The target was an MPN domain-containing protein from Planctomycetota, and the binder was a 117-residue nanobody. The site spanned helices and adjoining loops and strands, mixing hydrophobic and charged side chains.

Target sequence: MLKLEIPNDIFADMLAQARAEAPIECCGILAGSGGRVEKLYKIANAESRNDHFMMEPEQQFAAVKDIRSASLDMLAIYHSHPETPARPSAEDIRLALTPGVVYLIVSLHGSNGGLAVKGFQIEDGNVTEVPVEVLQK

Starting nanobody: QVQLVESGGGLVQAGDSLRLSCAASGRPFGYLSSGWFRQAPGKERERVASISYDGGSTDYADSVKGRFTISRDNAKRTLYLQMNTLKPEDTAVYYCAAWGRSGDFYWGQGTQVTVSS

Residues are numbered sequentially along each chain, not by an antibody scheme. All structures and binding effects here were computed, not measured.

Round 1 changed S to K at position 57 in the nanobody's CDR2, which was expected to make little difference. Serine had hydrogen-bonded to target E47. Lysine lay against E47 without forming a salt bridge and bonded to the backbone of target A46, apparently an even trade. The starting design remained the running best.

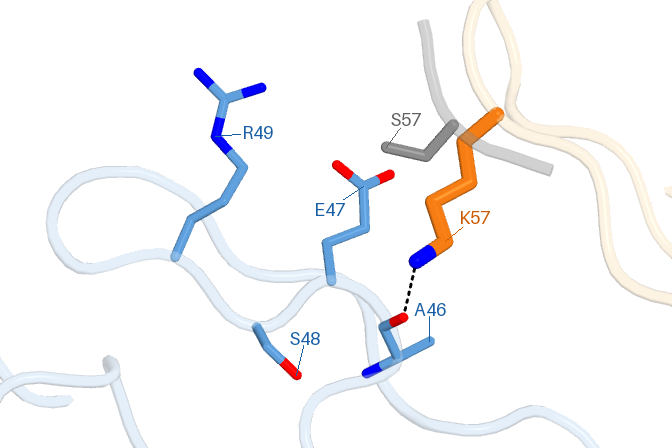
S to K at position 57 near target A46 and E47, with the old side chain gray, the new one orange and target residues blue. Each close-up shows one of several predicted models, with close polar atoms joined by dashes; the description keeps to bonds found in a majority of the models.

Round 2 changed Y to R at position 53 in CDR2 and was expected to hurt. Tyrosine had hydrogen-bonded to target E91 and rested against L95. Arginine kept the L95 contact and formed a salt bridge with E91, but approached the positive target R94. Repulsion, along with hydrogen bonds lost elsewhere, may have outweighed the bridge. The mutation was dropped.

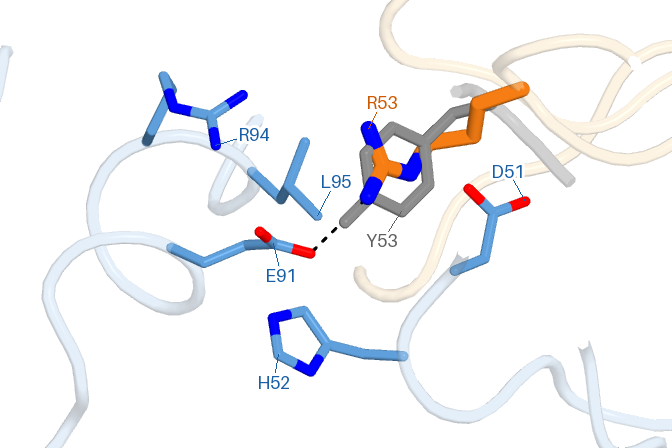
Y to R at position 53 beside target E91, R94 and L95.

Round 3 combined three CDR3 mutations: R to Y at position 101, S to G at position 102 and F to E at position 105. Together they were expected to help, and the variant became the running best. Y101 gave up arginine's salt bridges to target E91 and D92, but nestled among target F53, I77 and L95 and made a backbone hydrogen bond to T98. An aromatic ring plausibly suited these hydrophobic neighbors. G102 lost serine's hydrogen bonds to target T98 and Y103, while E105 kept phenylalanine's contact with target F61 but not P57. No mutation could be credited individually.

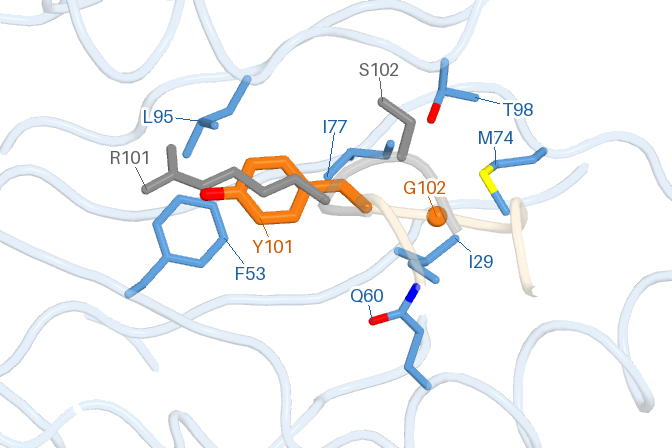
R to Y at position 101 and S to G at position 102 among target F53, I77, L95 and T98.

Round 4 tried Y to R at position 53 on this new background, where it was expected to hurt badly. Arginine lost tyrosine's hold on target E91 and engaged only L95, touching it and bonding to its backbone. Its charge had no acidic partner, a possible reason for the penalty. Tyrosine stayed.

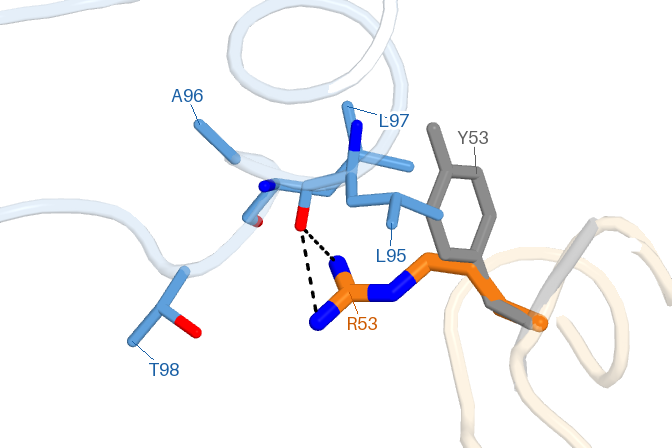
Y to R at position 53 near target L95 and A96, with the old binder overlaid on the new pose.

In round 5, Y to D at position 31 in CDR1 was expected to leave binding about the same. Tyrosine's packing against target R94 became a salt bridge, which seemed only to compensate for the lost ring. The running best was unchanged.

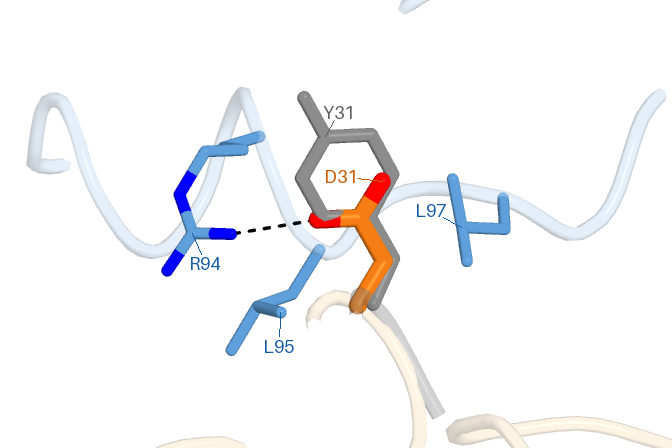
Y to D at position 31 beside target R94, L95 and L97.

Round 6 changed W to I at position 99 in CDR3. This was expected to help and was carried forward. Tryptophan had covered target P57 and F61, whereas isoleucine fitted against Q60, F61 and V64. The pose shifted, bringing binder S33 and S52 against target P57 and binder S50 against E58, while binder R47 lost its salt bridge to target E56. The smaller, branched side chain probably let the nanobody settle better against this helix.

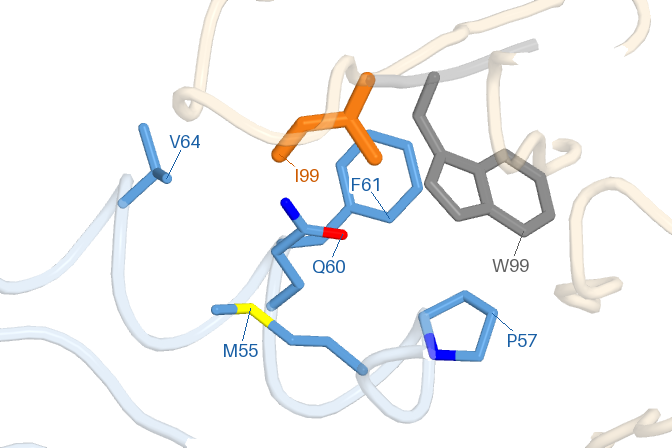
W to I at position 99 against target P57, Q60, F61 and V64.

Round 7, A to L at position 98 in CDR3, was expected to hurt substantially and was discarded. Both residues merely grazed target F61, and binder R47 even gained a salt bridge to target E58. The contacts did not explain the loss.

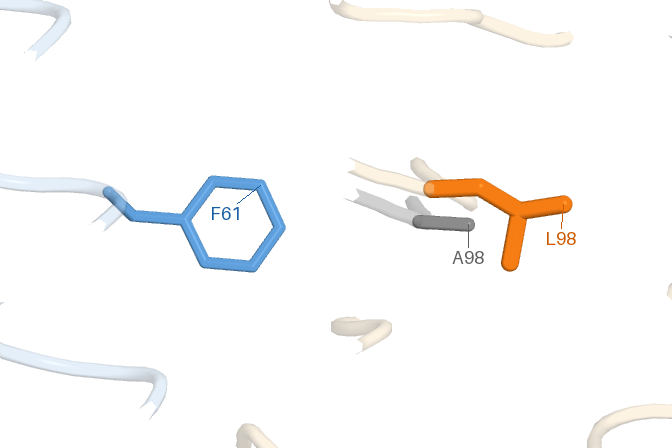
A to L at position 98 near target F61.

Round 8 changed S to E at position 57, which was expected to hurt. In the shifted pose, serine hydrogen-bonded to target E56. Glutamate only touched target A46, and binder S50 and S52 lost contact with the helix. A negative charge was probably unwelcome near target E47 and E56, where lysine had earlier been tolerated. Serine was retained.

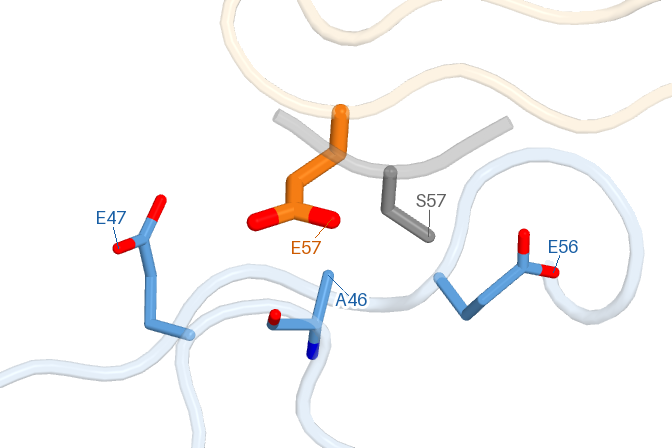
S to E at position 57 near target A46, E47 and E56.

Round 9 combined Y to W at position 53, A to G at position 97 and I to P at position 99. The set was expected to hurt severely and was dropped. Binder Y53 had hydrogen-bonded to target H52 and E91, while binder A97 and I99 both met target F61. The variant could not be placed reliably on the target, so its contacts were unknown and no single mutation could be blamed.

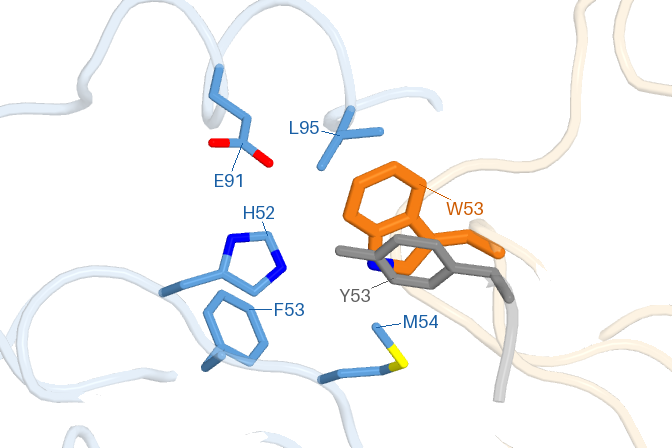
Y to W at position 53 with target H52, M54, E91 and L95.

In round 10, A to P at position 98 was expected to hurt greatly, and alanine was kept. It had only brushed target F61, and the proline variant gave no dependable binding orientation. Since leucine also fared poorly, a small, conformationally ordinary residue may have been needed to support the base of CDR3.

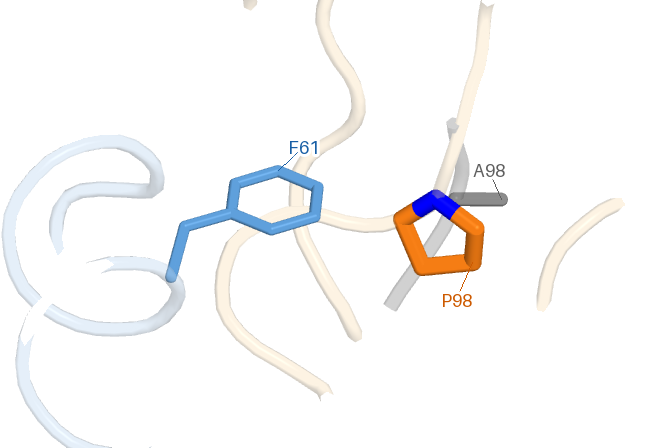
A to P at position 98 near target F61, with the variant overlaid on the earlier pose.

Round 11 changed S to R at position 50 in CDR2 and was expected to hurt heavily. Serine had sat against target E58. Despite the prospect of a salt bridge, the arginine variant yielded no trustworthy complex, perhaps because the gap was too narrow for it. It was set aside.

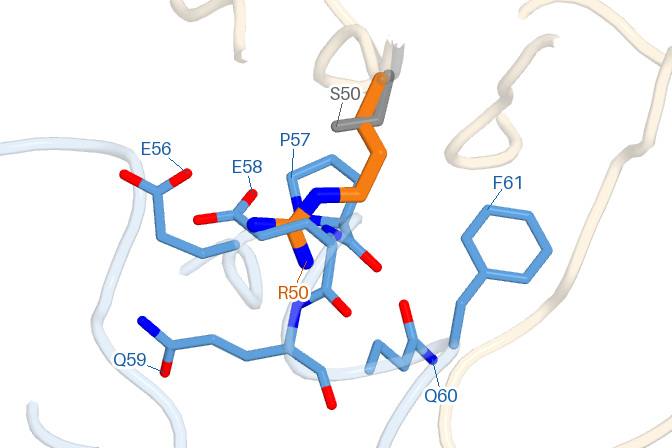
S to R at position 50 near target E56, P57 and E58, with the variant overlaid on the earlier pose.

Round 12 returned to Y to R at position 53, now alongside I99. Here it was expected to help, and it joined the running best. Arginine replaced tyrosine's hydrogen bonds to target H52 and E91 with a salt bridge to E91, kept the M54 contact and added L95. The shifted pose apparently let it reach E91, unlike in round 4, without the close approach to R94 seen in round 2.

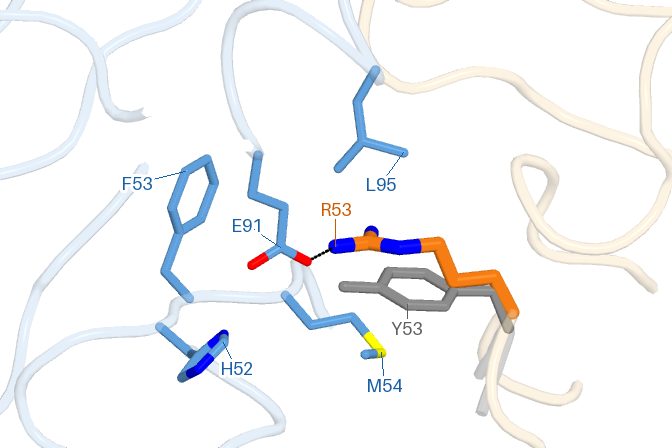
Y to R at position 53 among target H52, M54, E91 and L95.

Round 13, G to S at position 35 in CDR1, was expected to hurt considerably. Glycine had scarcely reached target F61. Serine pressed against it, and binder S50 lost contact with target P57. Even a small side chain may have crowded the ring, and glycine stayed.

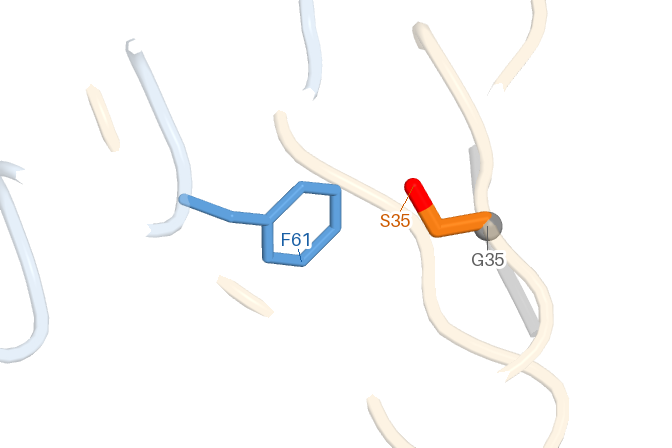
G to S at position 35 beside target F61.

Round 14 changed S to A at position 34 in CDR1 and was expected to be roughly neutral. Either residue made only glancing contact with target F61, suggesting that the hydroxyl contributed little. The mutation was not kept.

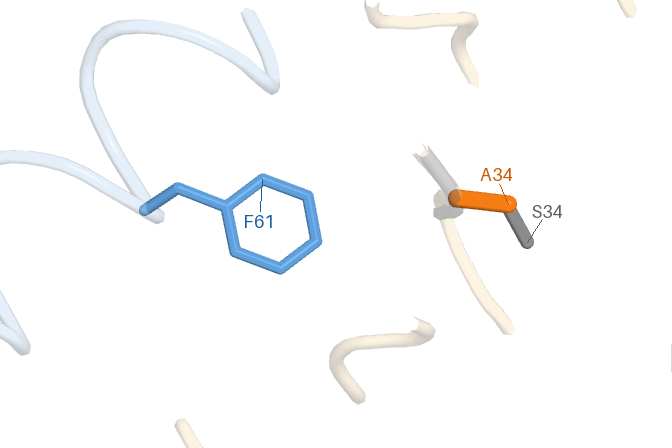
S to A at position 34 near target F61.

In round 15, G to R at position 100 in CDR3 was expected to hurt sharply and was rejected. The backbone hydrogen bond to target Q60 survived, and arginine added packing and a hydrogen bond at target L97. However, binder Y101 lost its bond to target D92, and binder S50 left target E58. The long side chain probably disturbed the surrounding fit.

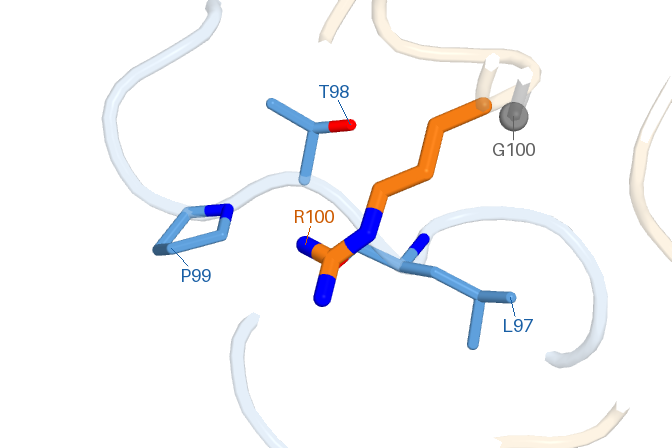
G to R at position 100 near target L97, T98 and P99.

Round 16 changed S to W at position 33 in CDR1, which was expected to hurt badly. Serine had rested against target P57. With tryptophan, the model found no convincing placement, possibly because the ring was too bulky there. The running best stood.

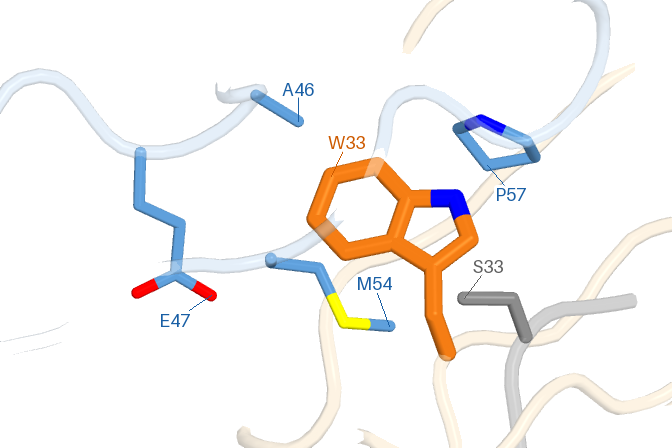
S to W at position 33 near target E47, M54 and P57.

Round 17 revisited Y to D at position 31. It was expected to help and was adopted. Tyrosine had contacted target L95 and L97, whereas aspartate kept L95 and formed a salt bridge with R94. Binder G102 also gained a backbone hydrogen bond to target T98. Binder R53 now lay near target R94, so the acid may have offset their repulsion, a role unavailable in round 5.

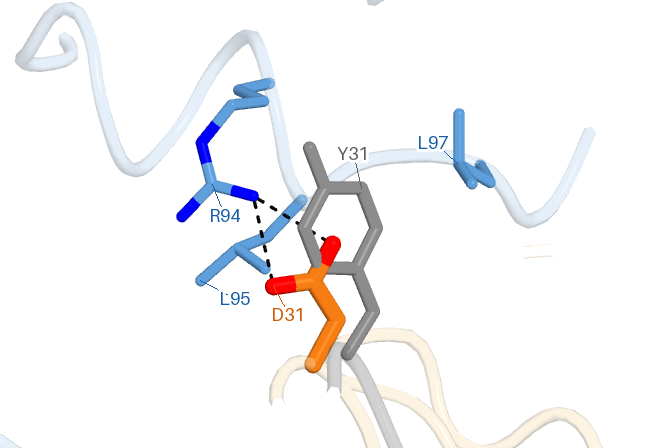
Y to D at position 31 alongside target R94, L95 and L97.

This design was the overall best, carrying D31, R53, I99, Y101, G102 and E105. It was predicted to bind far better than the start, with a confidently modelled interface.

Final nanobody: QVQLVESGGGLVQAGDSLRLSCAASGRPFGDLSSGWFRQAPGKERERVASISRDGGSTDYADSVKGRFTISRDNAKRTLYLQMNTLKPEDTAVYYCAAIGYGGDEYWGQGTQVTVSS

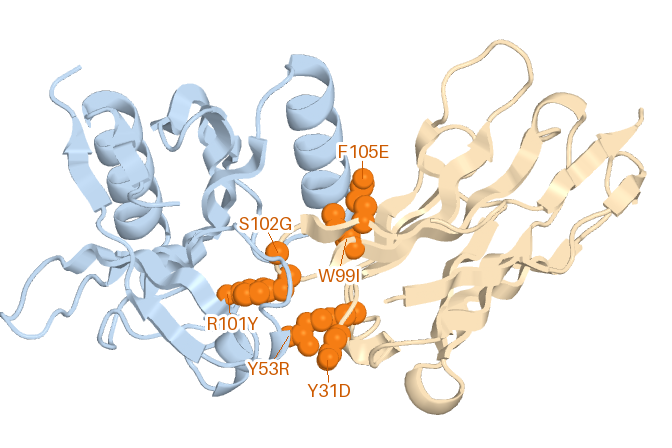
The final complex, with the target pale blue, the binder pale orange and side chains that differ from the start as orange spheres.

The predictions favored a close fit to the target helix bearing P57, Q60, F61 and V64. That meant a compact hydrophobic residue at binder position 99, glycine at 35 and 100, and small residues at 33, 50 and 98. The favored CDR3 also placed an aromatic ring at 101 against target F53 and L95, with G102 bonding to target T98 and E105 pairing with target R68, though those three were only tested together. At the charged edge, the predictions favored arginine at 53 for target E91 once I99 had shifted the pose, then aspartate at 31 for target R94. They argued against added bulk at the small positions, proline at 98 and an acid at 57.